The target is a CBS domain-containing protein from Actinomycetes, and the sequence here may be just one domain of it. Its site is mostly helical, with a few loops, and mixes nonpolar leucines, alanines, valines and methionines with arginines and acidic side chains.

Target sequence: MLISNVYRPGVLSCRAEDRLDQVARQMVEEDVGALAVLDGERVAGIITERDLLGALAALADPASRATAYASTRLKTAALDEDSREVARRMLDEGIRHLPVDDHGRLVGMVSMRDLLALETWAL

Starting design, a 75-residue minibinder: MDVLERFARRVMRRIFEETRRLFRLQGLPEEEFREYFDRRYRPEFREFVRAFGLPEDILEELDAMFEEAARAARQ

Here is the predicted structure of the unmutated complex.
Amino acid sequence: MLISNVYRPGVLSCRAEDRLDQVARQMVEEDVGALAVLDGERVAGIITERDLLGALAALADPASRATAYASTRLKTAALDEDSREVARRMLDEGIRHLPVDDHGRLVGMVSMRDLLALETWAL
Amino acid sequence: MDVLERFARRVMRRIFEETRRLFRLQGLPEEEFREYFDRRYRPEFREFVRAFGLPEDILEELDAMFEEAARAARQ
């Protein structure tokens, strides 16, 4: 199955100046594991639940800003990639969320949970 | 503290369940799942629990999930 059939269109977001505890609360309330980090209208990066765990485990103040811990060098998935290959890449690289790229534009997000929901892989 | 504890447990459970299921769907050996998880995730959860003084039973819950998974695999 292609990424275009499984990804979540649009990108839930937080602001660059949001505090880490606010970002964690938003992830719980929205039931998501990653948010785009916006600086005005621009996507400045992606912050994930794993980024939060890592930052907090390194004794970051929960009041620290999202932009300080967001990943700005983004690995992405293409709309026409095979979902099973993307899932294996997630395991191999230890990543759980990928922004979805369409010819240089971020059009959505795909998570490991999204890929598992298909249940068509082995069957 | 309640928010941080709920966040840590939610993330831990999700990562465990999703990674275990993905191991099976990819045809990867079940016995390698615990080693993979312990290498990639357990240190971060341990540091998080310690850094914020969260209940150590968060880590006990993780071990219980591994024990339950091991019992299911033996059937």
């Amino acid at each position: 199955m292609l990424i275009s059939n499984v990804y979540r269109p649009g990108v839930l977001s937080c602001r660059a100046e949001d505090r880490l505890d606010q970002v964690a609360r938003q992830m719980v309330e929205e039931d998501v594991g990653a948010l785009a980090v916006l600086d005005g209208e621009r996507v400045a990066g992606i912050i994930t639940e794993r980024d939060l765990l890592g930052a907090l485990a390194a004794l970051a103040d929960p009041a620290s800003r999202a932009t300080a811990y967001a990943s700005t060098r983004l690995k992405t998935a293409a709309l026409d990639e095979d979902s099973r290959e993307v899932a294996r890449r997630m395991l191999d690289e230890g990543i759980r969320h990928l922004p979805v790229d369409d010819h240089g534009r971020l059009v959505g997000m795909v998570s490991m949970r999204d890929l598992l929901a298909l249940e068509t892989w082995a069957l | 503290m309640d928010v941080l504890e709920r966040f840590a447990r939610r993330v831990m459970r999700r990562i465990f369940e999703e990674t275990r299921r993905l191991f099976r769907l990819q045809g990867l050996p079940e016995e390698e799942f615990r080693e993979y998880f312990d290498r990639r995730y357990r240190p971060e959860f341990r540091e998080f629990v310690r850094a914020f003084g969260l209940p150590e039973d968060i880590l006990e819950e993780l071990d219980a999930m591994f024990e339950e998974a091991a019992r299911a695999a033996r059937q």

Everything said here about binding, structures and outcomes alike, comes from computed predictions and not from measurement. Each candidate is made from the running best, which at first is the starting design, a binder with no reliable placement on the target.

The first candidate has asparagine in place of Glu47, in the binder's second helix. Honestly, the prediction looks like a wash. The change removes a negative charge, and Asn47 only grazes target Ala57. The starting design stays the running best.

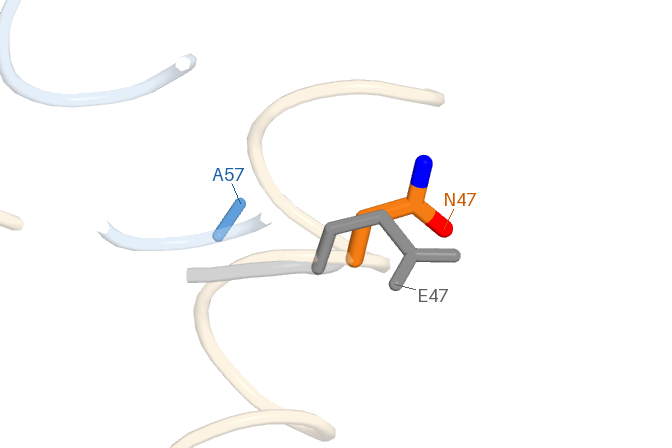
Asparagine (orange) in place of Glu47 (gray), with target Ala57 (blue). The close-ups each come from a single predicted structure, whose polar contacts are dashed; some don't hold up in repeat predictions, and the text doesn't count them.

Next come alanine in place of Leu4, in the first helix, and arginine in place of Tyr41, in the second. Against the target, this variant is predicted to perform worse than the running best. Neither position has dependable contacts before or after, so the loss is unexplained and cannot be assigned to either change. Both are dropped.

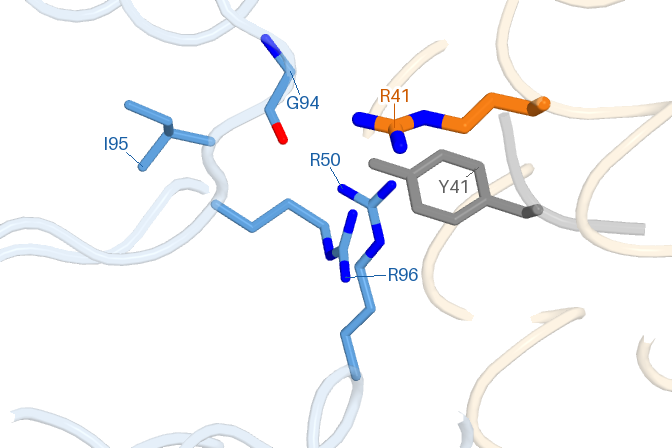
Arginine in place of Tyr41, with target Arg50, Gly94, Ile95 and Arg96.

Where leucine goes in place of Phe45, in the second helix, predicted affinity is about the same. Trading the ring for a smaller nonpolar side chain leaves the binder's placement unresolved, and Phe45 stays.

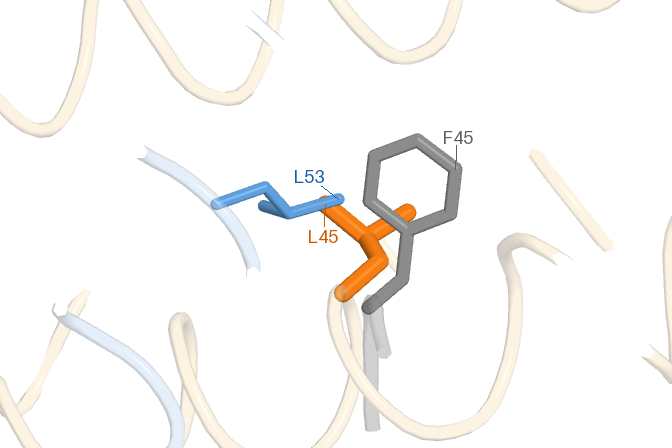
Leucine in place of Phe45, with target Leu53.

The binder is altered by glutamine in place of Thr19, in the first helix. Its modelled grip is much as it was. The longer polar side chain just brushes target Arg96, apparently too little to anchor anything, and is not kept.

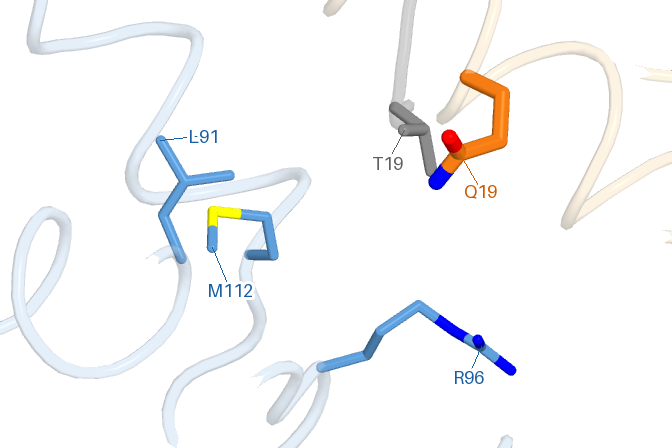
Glutamine in place of Thr19, with target Leu91, Arg96 and Met112.

Logged for aspartate in place of Glu44, in the second helix: binder predicted on par with the running best. Asp44 forms a salt bridge with target Arg50, but shortening the side chain while keeping its charge brings no evident gain. Glu44 stays.

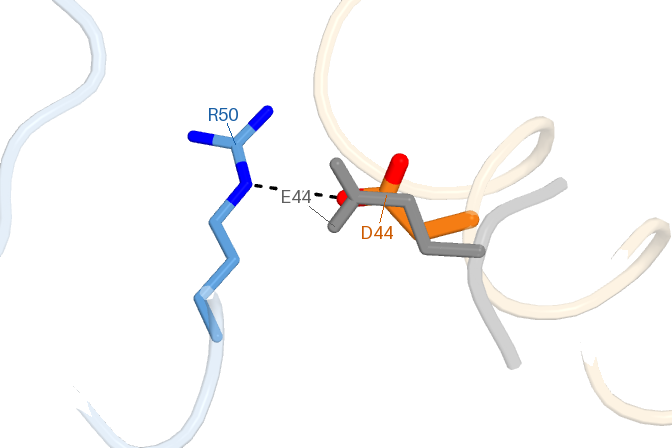
Aspartate in place of Glu44, with target Arg50.

With valine in place of Ala51, in the second helix, the computed result honestly looks like a draw. The extra nonpolar bulk does not settle the binder on the target, so there are no contacts to interpret. The change is set aside.

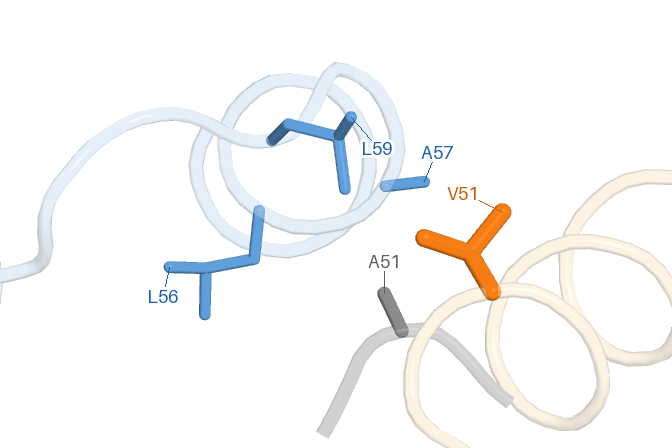
Valine in place of Ala51, with target Leu56, Ala57 and Leu59.

Against the target, the candidate with serine in place of Arg10 is predicted to perform on par with the running best. The first helix loses a long, positive side chain, and the placement is as uncertain as before. Serine is not adopted.

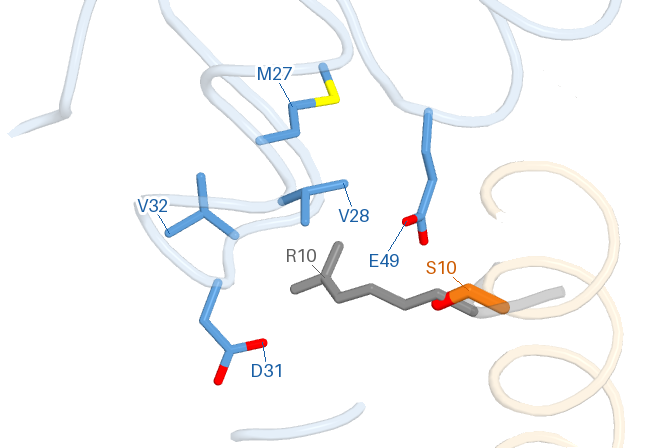
Serine in place of Arg10, with target Val28, Asp31 and Glu49.

Where asparagine goes in place of Arg14, one turn along, computed affinity is roughly preserved. Asn14 makes only glancing contact with target Arg96 and Arg113. Removing a positive charge near two arginines might ease repulsion, but no net benefit appears, and the starting design stands.

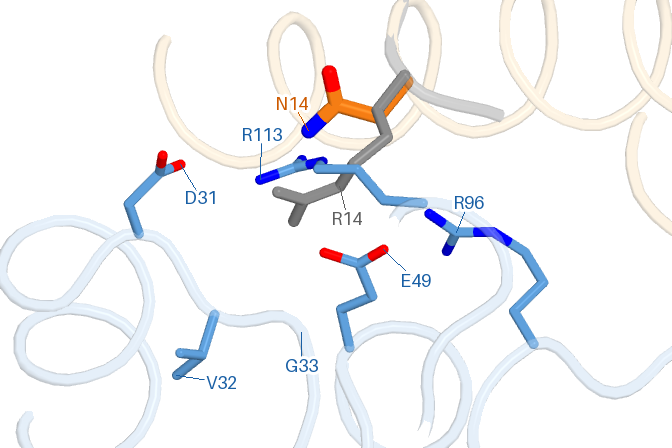
Asparagine in place of Arg14, with target Asp31, Arg96 and Arg113.

The binder is altered by leucine in place of Phe52, in the second helix. Its predicted grip is thereby greatly tightened. The phenylalanine version has no settled placement, whereas Leu52 rests against target Leu56 and Ala57. A smaller, branched side chain plausibly lets the helix seat on this nonpolar patch in a way the rigid ring does not. Leu52 is carried forward in the new running best.

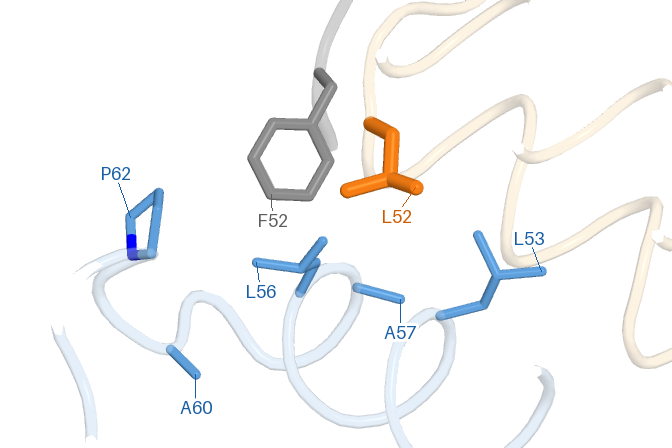
Leucine in place of Phe52, with target Leu53, Leu56, Ala57 and Pro62.

Logged for tyrosine in place of Arg10: binder predicted far looser than the running best. Arg10 lies against target Val28 and forms salt bridges with target Asp31 and Glu49, while Tyr10 offers only a hydrogen bond to Asp31. Farther along, binder Glu18 loses its packing with target Met112, and binder Leu25 with target Leu118. In this setting the hydrogen bond seems a poor trade for the charge pairs, and the candidate is dropped.

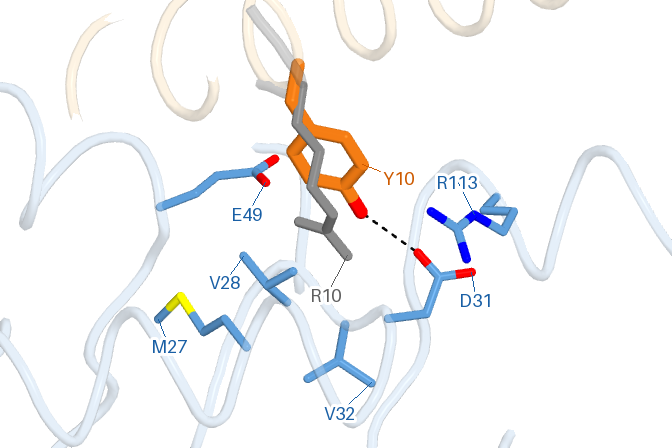
Tyrosine in place of Arg10, with target Val28, Asp31, Val32 and Glu49.

The next candidate puts arginine in place of Val11, in the first helix. Honestly, the prediction looks like a long step backward. Val11 sits against target Glu49 and Leu53. Arg11 keeps both and also reaches target Arg50, bringing like charges together. Binder Ile15 loses contact with that arginine, and binder Arg14 loses its salt bridge to target Asp31, though it also moves clear of target Arg113. Repulsion from Arg50 is a likely cause, and Val11 stays.

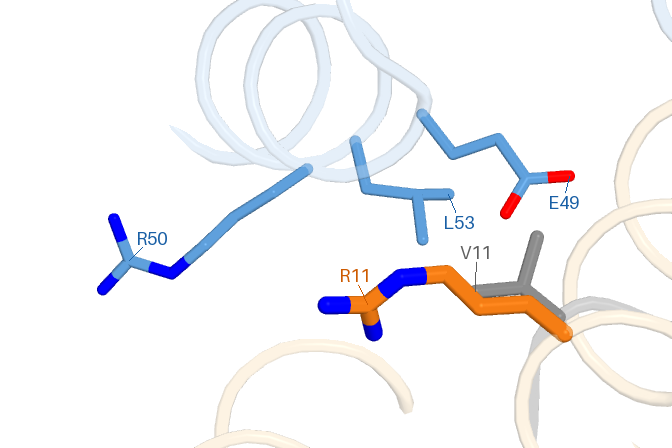
Arginine in place of Val11, with target Glu49, Arg50 and Leu53.

Against the target, the variant with phenylalanine in place of Leu22, in the first helix, is predicted to perform far worse than the running best. Leu22 nestles among target Ala87, Leu91, Met112 and Leu116. The ring keeps the first two and picks up target Arg88, but leaves Met112 and Leu116. Salt bridges from binder Arg10 to target Glu49 and from binder Arg21 to target Glu119 also go. The ring is probably too bulky for this hollow and shifts the helix, so Leu22 stays.

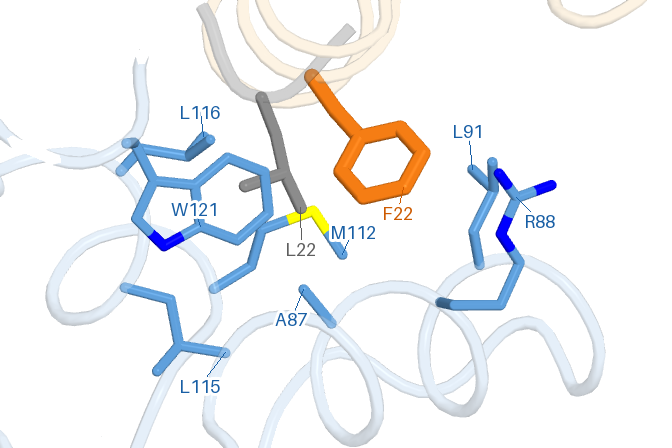
Phenylalanine in place of Leu22, with target Ala87, Arg88, Leu91, Met112 and Leu116.

Where phenylalanine goes in place of Gln26 and arginine in place of Glu47, predicted affinity falls. Gln26, in the first helix, skims target Arg84, Ala87 and Leu91, while Phe26 presses against target Ala87, Arg88 and Leu91. Binder position 47 has no lasting contact either way. Elsewhere, binder Ile15, Thr19 and Arg21 lose their respective links to target Arg50, Arg96 and Glu119. These losses may outweigh the new packing, but neither change can be blamed alone, and neither is kept.

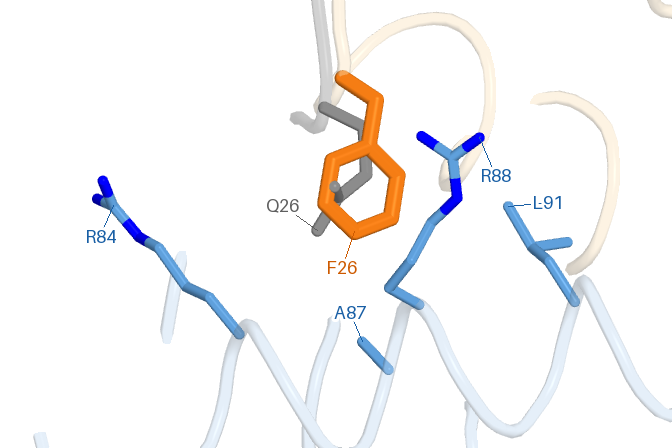
Phenylalanine in place of Gln26, with target Arg84, Ala87, Arg88 and Leu91.

The binder is altered by histidine in place of Gln26 and leucine in place of Tyr41. Its modelled grip is thereby greatly loosened. His26, like the glutamine, hardly reaches the target. Tyr41 lies along target Arg50 and hydrogen-bonds to target Arg96, whereas Leu41 has no hydroxyl and merely brushes Arg50. Binder Phe7 also comes away from target Val28 and Leu53. The contacts point toward the lost tyrosine, although the pair does not isolate it. Both changes are dropped.

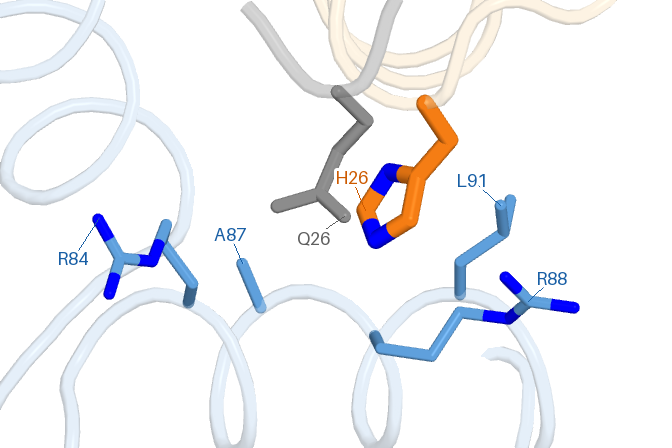
Histidine in place of Gln26, with target Arg84, Ala87, Arg88 and Leu91.

Logged for tyrosine in place of Leu25 with valine in place of Phe48: binder predicted looser than the running best. In the first helix, Leu25 packs against target Leu118 and Glu119, while Tyr25 instead makes a backbone hydrogen bond to target Arg84. In the second, Phe48 covers target Leu53, Gly54 and Ala57, while the smaller Val48 reaches only Leu53. Both positions give up packing, so either could be responsible, and the running best stands.

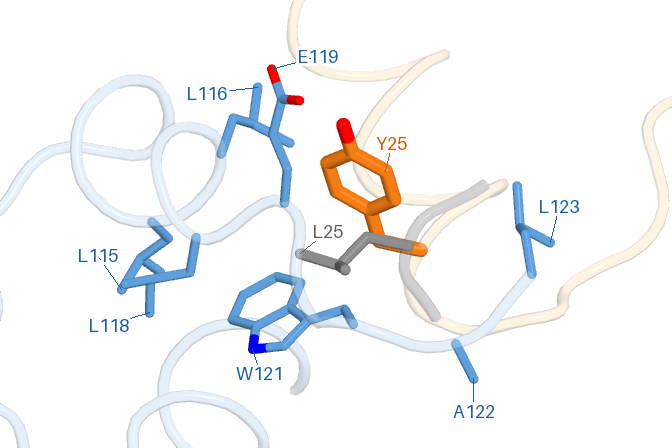
Tyrosine in place of Leu25, with target Leu116, Leu118, Glu119 and Trp121.

With aspartate in place of Gln26, the computed result honestly looks like a major setback. Glutamine's faint contacts with target Arg84, Ala87 and Leu91 give way to Asp26 lying against target Leu123. Binder Leu22 and Leu25 both take up target Trp121, losing target Ala87 and Leu118 respectively. This end of the helix appears to slide into a poorer seat, with a charge beside a nonpolar residue. Gln26 stays.

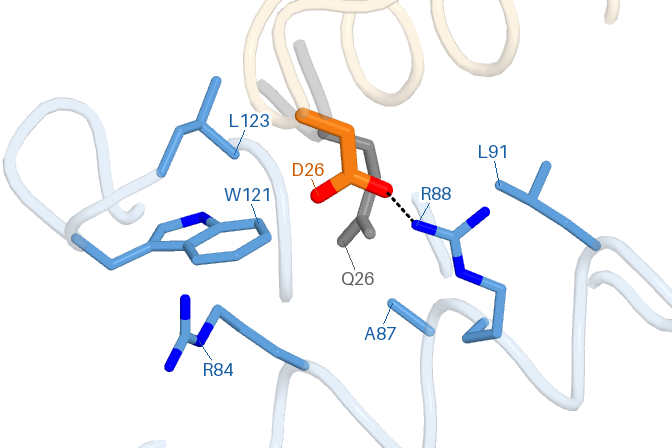
Aspartate in place of Gln26, with target Arg84, Ala87, Trp121 and Leu123.

Against the target, the candidate with isoleucine in place of Arg21, in the first helix, is predicted to perform far worse than the running best. Arg21 leans on target Leu116 and forms a salt bridge with target Glu119. With Ile21, the binder can no longer be placed reliably. Isoleucine has neither the reach nor the charge for that double role, which probably explains the loss. Arg21 stays.

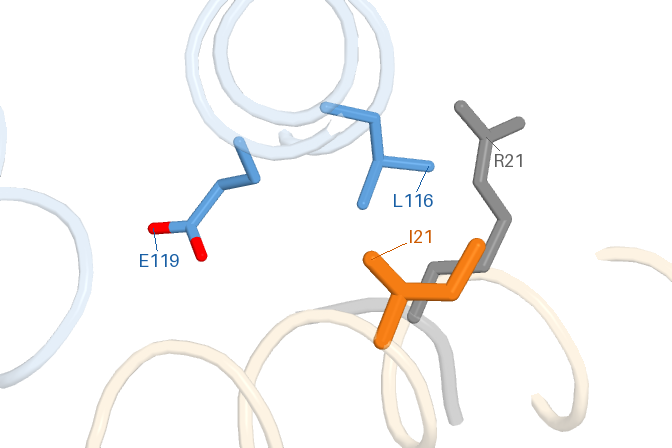
Isoleucine in place of Arg21, with target Leu116 and Glu119.

Where tyrosine goes in place of Arg10 and leucine in place of Glu44, predicted affinity climbs steeply. Arginine's salt bridges are gone, but Tyr10 now packs against target Val28 and Asp31, hydrogen-bonding to Asp31 and to the backbone of target Val32. Leu44 trades glutamate's salt bridge with target Arg50 for packing against that arginine and target Leu53. Binder Val3 gains target Arg25 and binder Leu4 gains target Asp21 and Pro62, though some contacts go, including binder Val11 with target Leu53.

Tyr10 alone fares far worse, so Leu44 makes the difference in its presence, perhaps by reseating the binder so that the ring fits. Leu44 is not tried alone, which leaves the tyrosine's own contribution open. Both changes join Leu52 in the running best.

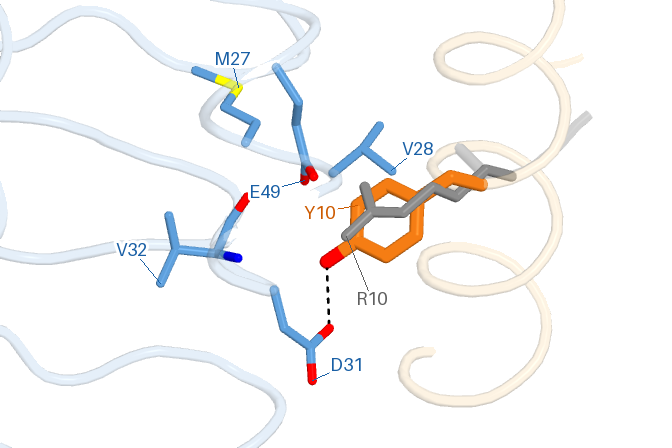
Tyrosine in place of Arg10, with target Met27, Val28, Asp31, Val32 and Glu49.

The binder is altered by phenylalanine in place of Leu52, restoring the starting residue. Its predicted grip is thereby greatly loosened. Leu52 by now only grazes target Leu56, while Phe52 packs against target Leu56 and Pro62, so local contacts do not explain the result. However, binder Leu4 leaves target Asp21, and binder Tyr10 and Arg14 lose hydrogen bonds to the target backbone at Val32 and Asp31. The ring may disturb how the first helix sits, consistent with the earlier swap here. Leu52 stays.

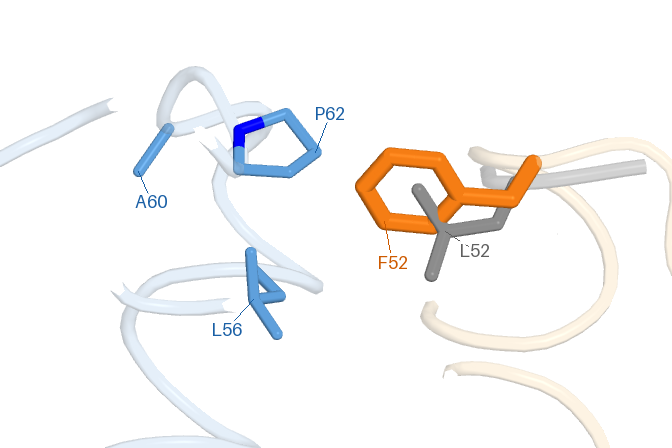
Phenylalanine in place of Leu52, with target Leu56, Ala60 and Pro62.

The best design overall carries tyrosine in place of Arg10, leucine in place of Glu44 and leucine in place of Phe52. It is predicted to bind far better than the start, with a confidently modelled interface.

Final sequence: MDVLERFARYVMRRIFEETRRLFRLQGLPEEEFREYFDRRYRPLFREFVRALGLPEDILEELDAMFEEAARAARQ

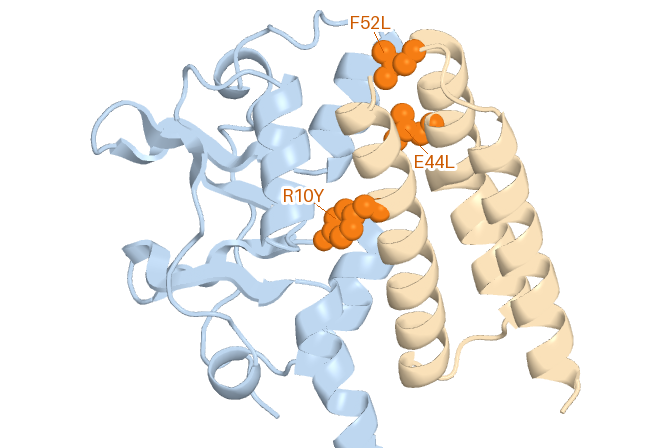
The final complex, with the target pale blue, the binder pale orange and the side chains that differ from the start as orange spheres.

The predictions favor a binder that lays two helices across this site. On the first, Phe7 supplies a broad aromatic anchor among target Ala24, Met27, Val28, Leu52 and Leu53. Position 22 suits a leucine-sized side chain between target Ala87, Leu91, Met112 and Leu116, and binder Leu25 covers target Leu118. Matched charges lie between these anchors: binder Arg14 with target Asp31, binder Glu18 with target Arg96 and Arg113, and binder Arg21 with target Glu119. The roles of Phe7 and Glu18 rest on modelled contacts alone, since neither is varied.

On the second helix, the predictions favor nonpolar side chains facing target Leu53, Leu56 and Ala57: leucine at 44, phenylalanine at 48 and, most clearly, leucine over phenylalanine at 52. Tyrosine at binder position 10 is supported only alongside Leu44. They disfavor arginine at 11 beside target Arg50, a bulky ring at 22 or 52, aspartate at 26 and loss of the long, positive side chain at 21. More generally, they disfavor gaining a local contact at the expense of the fit along the rest of the interface.